Biochemist: The target is a bacterial UBP-type domain-containing protein, with this sequence: MSQSLCEHLLDVDNVVTSKTHVCEECVKTNGEWVHLRVCQTCGATLCCDDSPSQHMTKHFHATGHPVIASAEPGERWLWCNKDEIMAQY

The starting binder is a nanobody: EVQLVESGGGLVQPGGSLRLSCAASGFSSFRKVDIGWVRRAPGKGEELVARLNIFLGKTSYADSVKGRFTISADISKNTAYLQMNSLRVEDTAVYYCAKMESLSDGGAYLIDYWGQGTLVTVSS

Here is the predicted structure of the unmutated complex.
């Protein structure tokens, strides 16, 4: 049976939430962000692709960590950067 | 509660112009919102015609409307606009204001909130 679901998303047991509630890279330069994401591999909280610095995408290219979650209130979704698939939870 | 309310639709002849408005409320910071305009016509499905990243001032347009439509926003009024010029019969659709969220740098997105839609009819 061919798998239609992303294995990276299936590996997320418990969704990691933000502990810092800031973009951890933007604060080093007093930068501003639009929205926040949380890496599901290492827990880093970093800014989204609508932000000037796009730190979460830079993190993906540097680490290969595939799955992020929204860190915005009321948003319950995951995104896999490797497979380009979203899941809601 | 987030709300998006469209206005400005109506009947117009080919070659005419309309300006759609999208009044936004309930956002904590409208300047951090991405606004899109999506249209639905019978038998054609959905088409994202314009997107504005308000924070960065970046715009994008569907090829079908480039050069004719302009998206903009007035942050002080919490309102986005779609200026539609040189209208054609094939622009006839219900136009929805949408709050968008980027998922990747490759253009993937989701839509969090939709307005009720405003009908634009382009007919002789």
């Amino acid at each position: 049976m061919s798998q239609s679901l992303c294995e990276h998303l299936l590996d997320v047991d418990n969704v990691v939430t933000s502990k810092t509630h800031v973009c951890e890279e933007c604060v080093k330069t007093n930068g501003e962000w639009v929205h926040l994401r949380v890496c599901q591999t290492c827990g880093a909280t970093l800014c989204c692709d609508d932000s000037p610095s796009q730190h979460m995408t830079k993190h993906f290219h540097a680490t290969g960590h595939p799955v992020i979650a929204s860190a915005e209130p009321g948003e319950r979704w995951l995104w896999c950067n490797k497979d380009e698939i979203m899941a809601q939870y | 509660e987030v709300q998006l309310v469209e206005s400005g639709g109506g009947l117009v002849q080919p070659g005419g112009s309309l300006r759609l408005s999208c009044a936004a409320s309930g956002f904590s910071s409208f300047r951090k919102v991405d606004i899109g305009w999506v249209r639905r016509a019978p038998g054609k499905g959905e088409e994202l015609v314009a997107r504005l990243n308000i924070f960065l001032g970046k715009t994008s347009y569907a090829d079908s409307v480039k050069g004719r439509f302009t998206i903009s926003a007035d942050i002080s009024k919490n309102t986005a606009y779609l200026q539609m010029n040189s209208l054609r019969v094939e622009d006839t659709a219900v136009y929805y204001c949408a709050k968008m969220e980027s998922l990747s740098d490759g253009g993937a997105y989701l839509i969090d909130y939709w307005g009720q839609g405003t009908l634009v009819t382009v007919s002789s």

Structural biologist: All structures and binding effects here are model predictions, so experiments might show something different.

Biochemist: Numbering each chain sequentially, what do the binder changes S102K and L103H do together?

Structural biologist: Predicted binding is much weaker. In the starting CDR3 loop, S102 hydrogen-bonds to target D50 through its side chain, and to target R37 and D50 through its backbone. L103 rests against target W77 and W79, with a backbone hydrogen bond to the latter. The candidate has no reliable bound arrangement, and the blame cannot be divided between its changes.

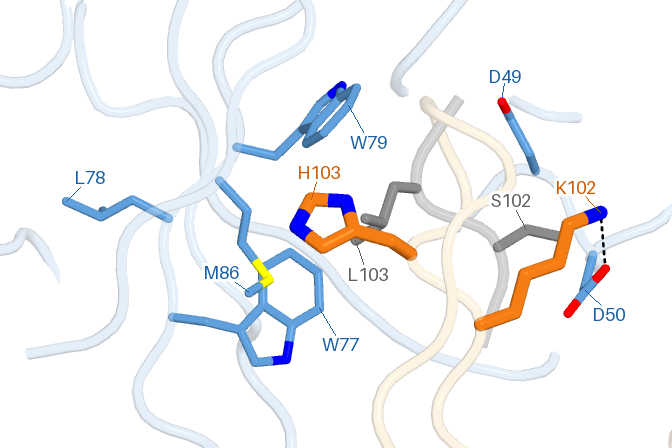
Binder changes S102K and L103H near target D49, D50, W77 and W79, with old side chains gray, new ones orange and target residues blue. Dashes in these pictures mark polar contacts in a single prediction; a bond that most other predictions lack is treated as absent in the text.

Biochemist: What about S102G alone?

Structural biologist: It is predicted to be very damaging. Glycine removes the hydroxyl that bonds to target D50 and makes the backbone more flexible. Either could matter, but the binder's placement is too uncertain to show new contacts.

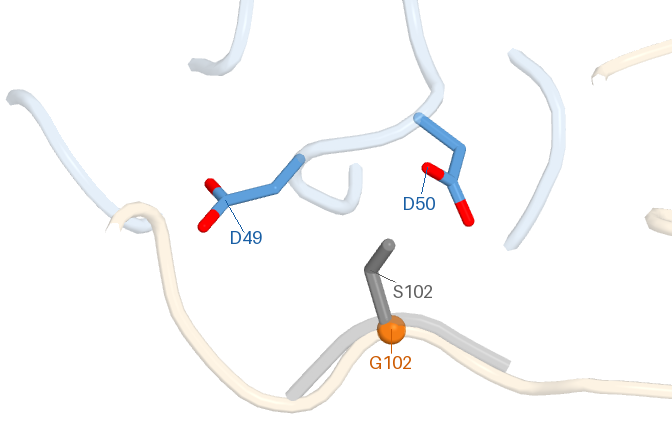
Binder change S102G beside target D49 and D50.

Biochemist: How does R31N in CDR1 fare with F55V in CDR2?

Structural biologist: The pair gives far weaker predicted binding. Binder R31 forms a salt bridge with target E32, while F55 lies across target E32, V34 and P52. Asparagine lacks the charge and valine covers less surface than the ring, so both are plausible causes. No dependable complex emerges to help distinguish them.

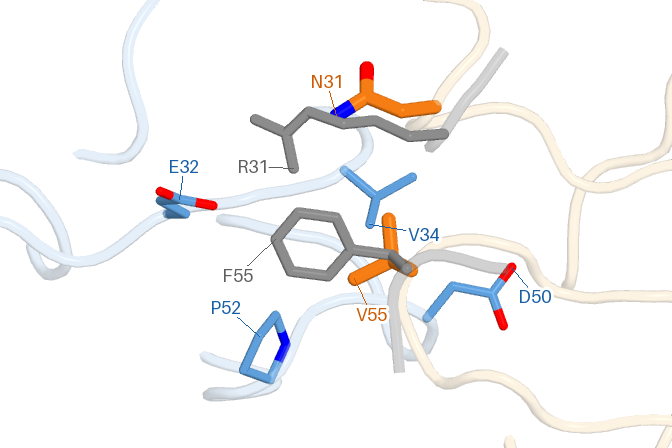
Binder changes R31N and F55V with target E32, V34 and P52.

Biochemist: And D105Y, in CDR3?

Structural biologist: Predicted binding is weaker. Binder D105 touches target T57 and makes a backbone hydrogen bond to target D49, whose negative charge lies close to its own. Tyrosine keeps the bond and the packing, removes that repulsion and reaches target F60. This looks attractive locally, but binder L103 loses its backbone bond to target W79, which may outweigh the gains.

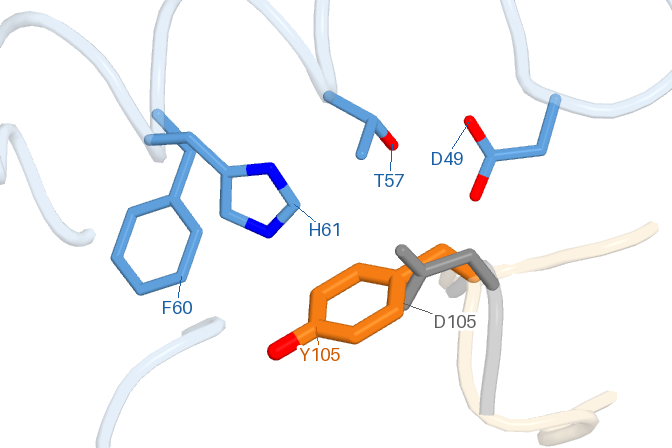
Binder change D105Y among target D49, T57, F60 and H61.

Biochemist: What happens with S102V?

Structural biologist: Predicted binding falls sharply. Valine is fairly small, but it is branched and cannot reproduce serine's side-chain hydrogen bond to target D50. I infer that small size is insufficient here, though there is no trustworthy structure of this candidate on the target.

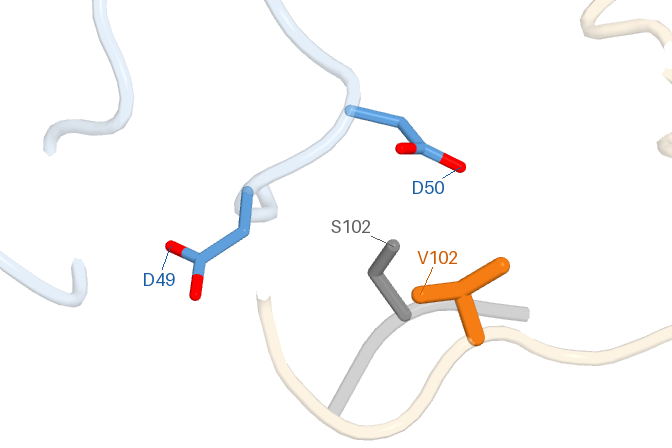
Position 102 of the binder, showing S102V near target D49 and D50.

Biochemist: How does F55N compare with the baseline, our best design so far?

Structural biologist: It is predicted to be highly damaging. A short polar amide replaces the ring that covers target E32, V34 and P52, and the binder no longer settles convincingly. Valine and proline offer a nonpolar surface, which probably suits phenylalanine better.

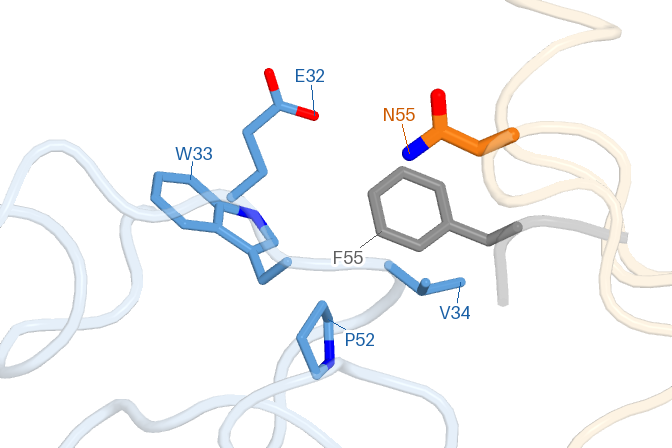
Binder change F55N facing target E32, W33, V34 and P52.

Biochemist: What does L103I do?

Structural biologist: It greatly weakens predicted binding. Leucine fits against target W77 and W79, whereas the isoleucine candidate cannot be placed with confidence. These side chains are equal in size and both hydrophobic, but isoleucine branches closer to the backbone. That suggests the tryptophan surface is sensitive to shape.

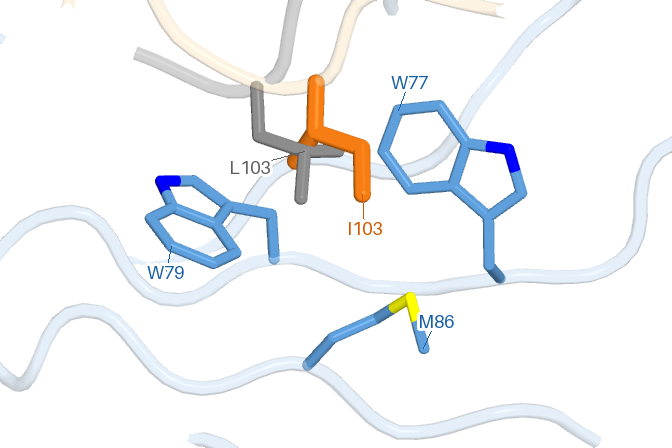
Binder change L103I next to target W77, W79 and M86.

Biochemist: And L56I in CDR2 combined with G106S in CDR3?

Structural biologist: Predicted binding is stronger, and both changes enter the baseline. Binder I56 leans on target P52 just as leucine does. G106 has no consistent partner, while S106 offers a hydroxyl that hydrogen-bonds to target E84. That bond is a tempting explanation, but neither change is tested alone, so the credit belongs to the pair.

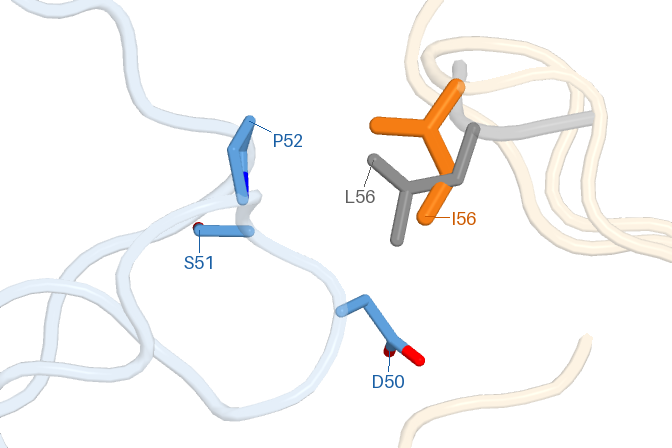
Binder change L56I alongside target D50, S51 and P52.

Biochemist: From that baseline, what is the effect of N53S?

Structural biologist: Binding is predicted to be much weaker. N53, in CDR2, hydrogen-bonds to the backbone of target D50. Serine only grazes that residue, presumably because it is too short to make the same bond. Over in CDR3, binder L110 also loses its contact with target M86.

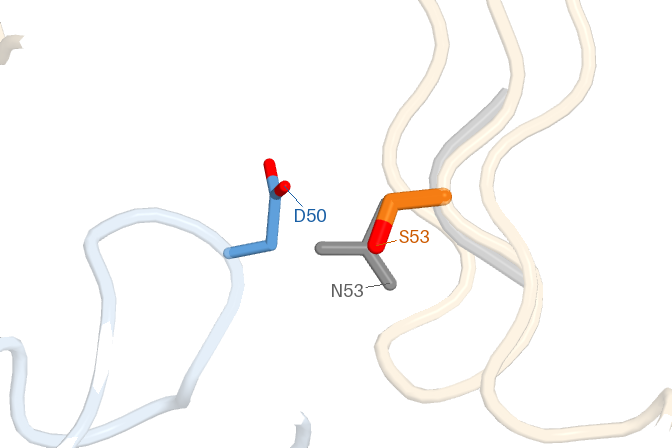
Binder change N53S near target D50.

Biochemist: What about N53I together with S102G?

Structural biologist: This candidate is predicted to be far weaker at binding. Isoleucine sits against target D50 but cannot supply asparagine's hydrogen bond. In this baseline, binder S102 touches target D49 and bonds to D50; glycine instead has just a backbone bond to target R37. Binder L110 again parts from target M86. Losing the bonds around target D50 is a likely cause, and it is not offset by binder E101 no longer lying near that like charge.

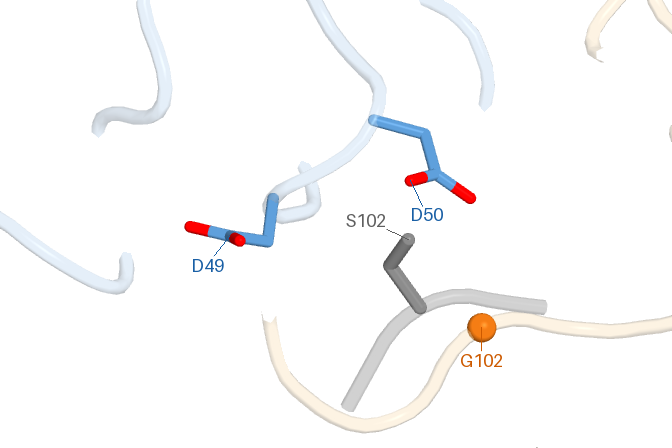
The binder's S102G change with target D49 and D50.

Biochemist: How does S106Y turn out?

Structural biologist: It is predicted to be severely damaging. Serine's hydroxyl bonds to target E84, whereas tyrosine carries its hydroxyl much farther out on a bulky ring. A poor fit is plausible, although the complex is too uncertain to demonstrate a clash.

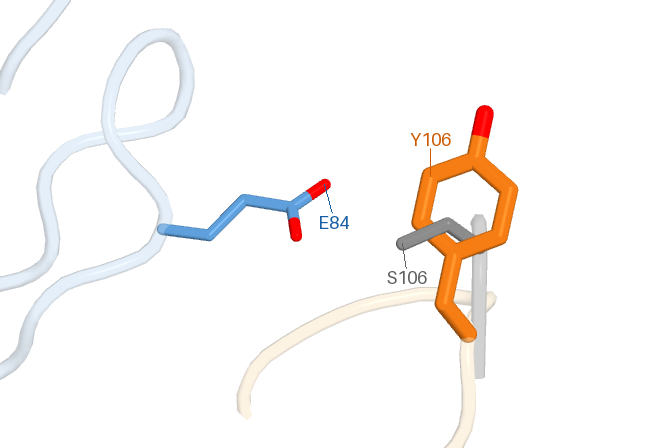
Binder change S106Y beside target E84.

Biochemist: Suppose the candidate carries K32F and L103K?

Structural biologist: Then predicted binding is much weaker. K32, in CDR1, bonds to the backbone of target W33 and lies along target V34. Phenylalanine has no side-chain donor, and lysine at binder position 103 brings a charge where leucine meets the target's tryptophans. Either might be responsible, and no reliable binding mode is found.

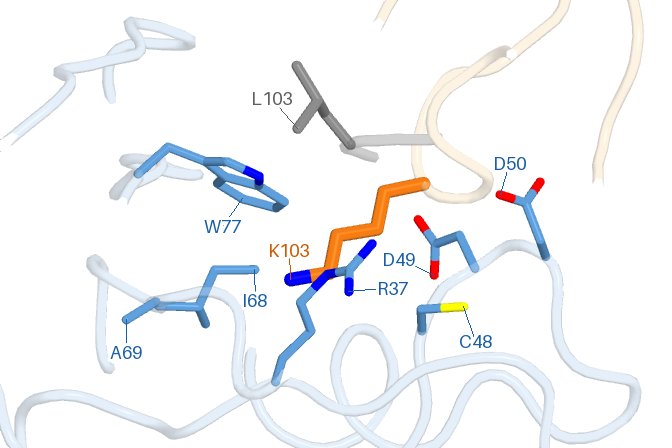
Binder change L103K, with the candidate laid onto the earlier design's pose, near target R37, D49, D50 and W77.

Biochemist: And L103Y by itself?

Structural biologist: Predicted binding drops steeply. An aromatic ring might seem a natural partner for target W77 and W79, yet leucine's packing gives way to an ill-defined complex. Taken with the other replacements here, this suggests a need for leucine's particular shape as well as its nonpolar character.

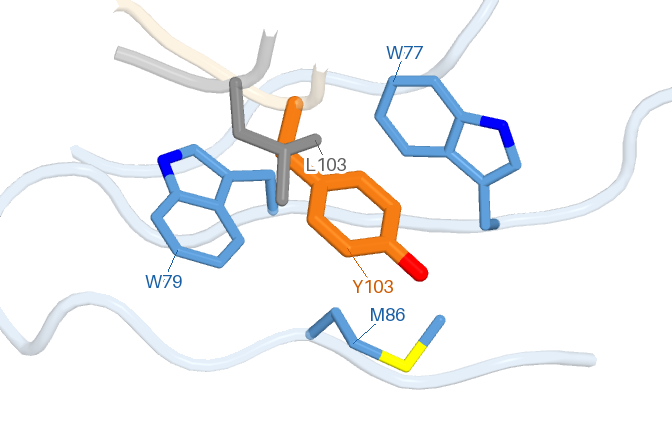
Binder change L103Y with target W77, W79 and M86.

Biochemist: What comes of D34N, in CDR1?

Structural biologist: It is predicted to be advantageous and joins the baseline. Binder D34 presses against target D50, putting negative charges together. Asparagine has nearly the same shape and keeps the contact, but it is neutral and donates a hydrogen bond to that carboxylate. The gain probably comes from exchanging repulsion for a compatible polar contact.

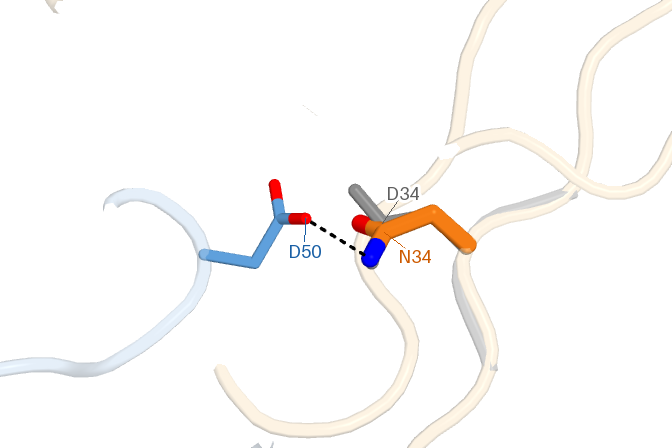
Binder change D34N next to target D50.

Biochemist: How about R51P, in CDR2?

Structural biologist: Much weaker binding is predicted. Binder R51 forms a salt bridge with target D50, while proline makes no lasting contact with the target. Losing that charge pairing is the simplest explanation, and proline's constrained backbone may add to the cost.

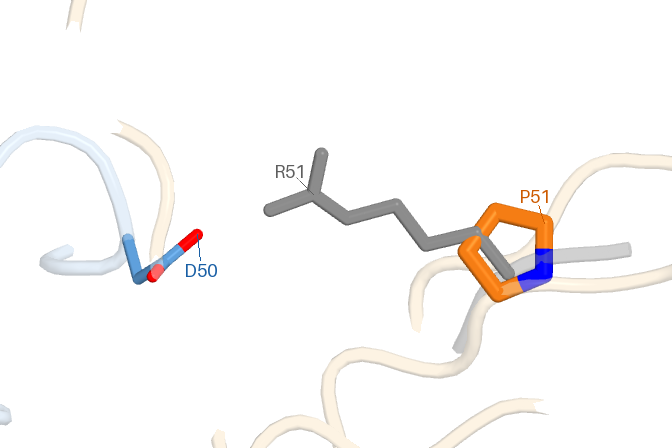
Binder change R51P shown with target D50.

Biochemist: What is the prediction for E101Q, in CDR3?

Structural biologist: Predicted binding is stronger, so the change is kept. Binder E101 touches and hydrogen-bonds to target H35 and forms a salt bridge with target R37, but it also sits near the target's acidic D50 and E75. Glutamine preserves the histidine contacts and hydrogen-bonds to target R37 and E75. Its amide can both donate and accept, which seems to suit these mixed charges even at the price of a salt bridge. Elsewhere, binder K32 gains a salt bridge to target E32, and binder S102 a backbone bond to target R37.

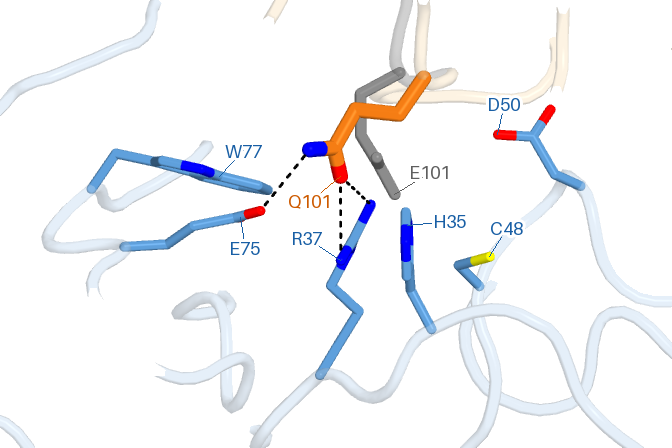
Binder change E101Q among target H35, R37, D50 and E75.

Biochemist: And S102R on that baseline?

Structural biologist: It is predicted to be damaging. Arginine lies against target D49 and keeps the backbone bond to target D50, but serine's side-chain bond to D50 and backbone bond to target R37 disappear. So does the salt bridge from binder K32 to target E32. A positive charge near these acids apparently cannot make up for the hydroxyl, which every replacement tried here lacks.

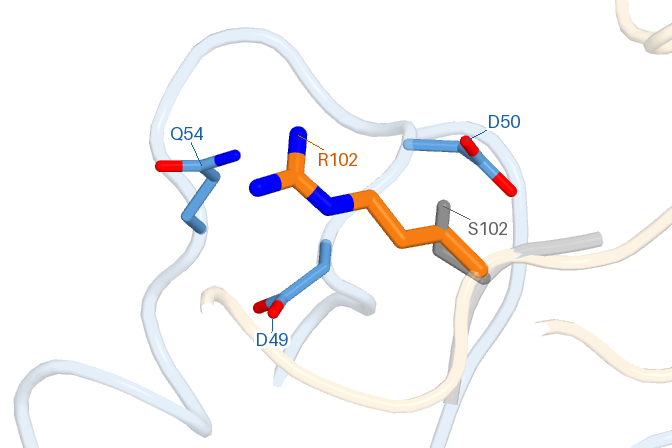
Binder change S102R near target D49, D50 and Q54.

Biochemist: Which design is best overall?

Structural biologist: The one carrying D34N, L56I, E101Q and G106S. Its predicted binding is much stronger than the starting design's, and its interface is modelled with confidence. Its sequence is: EVQLVESGGGLVQPGGSLRLSCAASGFSSFRKVNIGWVRRAPGKGEELVARLNIFIGKTSYADSVKGRFTISADISKNTAYLQMNSLRVEDTAVYYCAKMQSLSDSGAYLIDYWGQGTLVTVSS

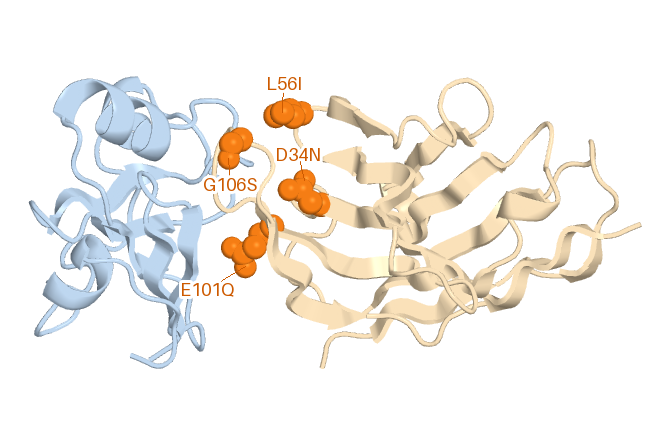
The whole final complex, with the target pale blue, the binder pale orange and side chains that differ from the start as orange spheres.

Biochemist: So what does this target want from a binder?

Structural biologist: The predictions favor surrounding target D50 with complementary groups: a positive charge from binder R51, an amide from N53 and a small hydroxyl from S102. They also favor neutral amides over acids at binder positions 34 and 101. N34 still touches target D50 in the final design but no longer shows its hydrogen bond, so relief of repulsion may be its more lasting contribution.

The nonpolar patches appear to need matching shapes, with binder L103 against target W77 and W79, and the ring of binder F55 over target V34 and P52. The binder's basic R31 and K32 complement target E32. Binder I56 and S106 are favored as a pair, meeting target P52 and E84 respectively.

The predictions argue against replacing binder S102 or L103, even conservatively, shrinking F55, removing the partners of target D50, or putting a bulky ring at binder position 106. Nor does removing an acid always help, as D105Y shows. The favored way to ease repulsion here is an amide of nearly the same shape, which leaves the neighboring contacts in place.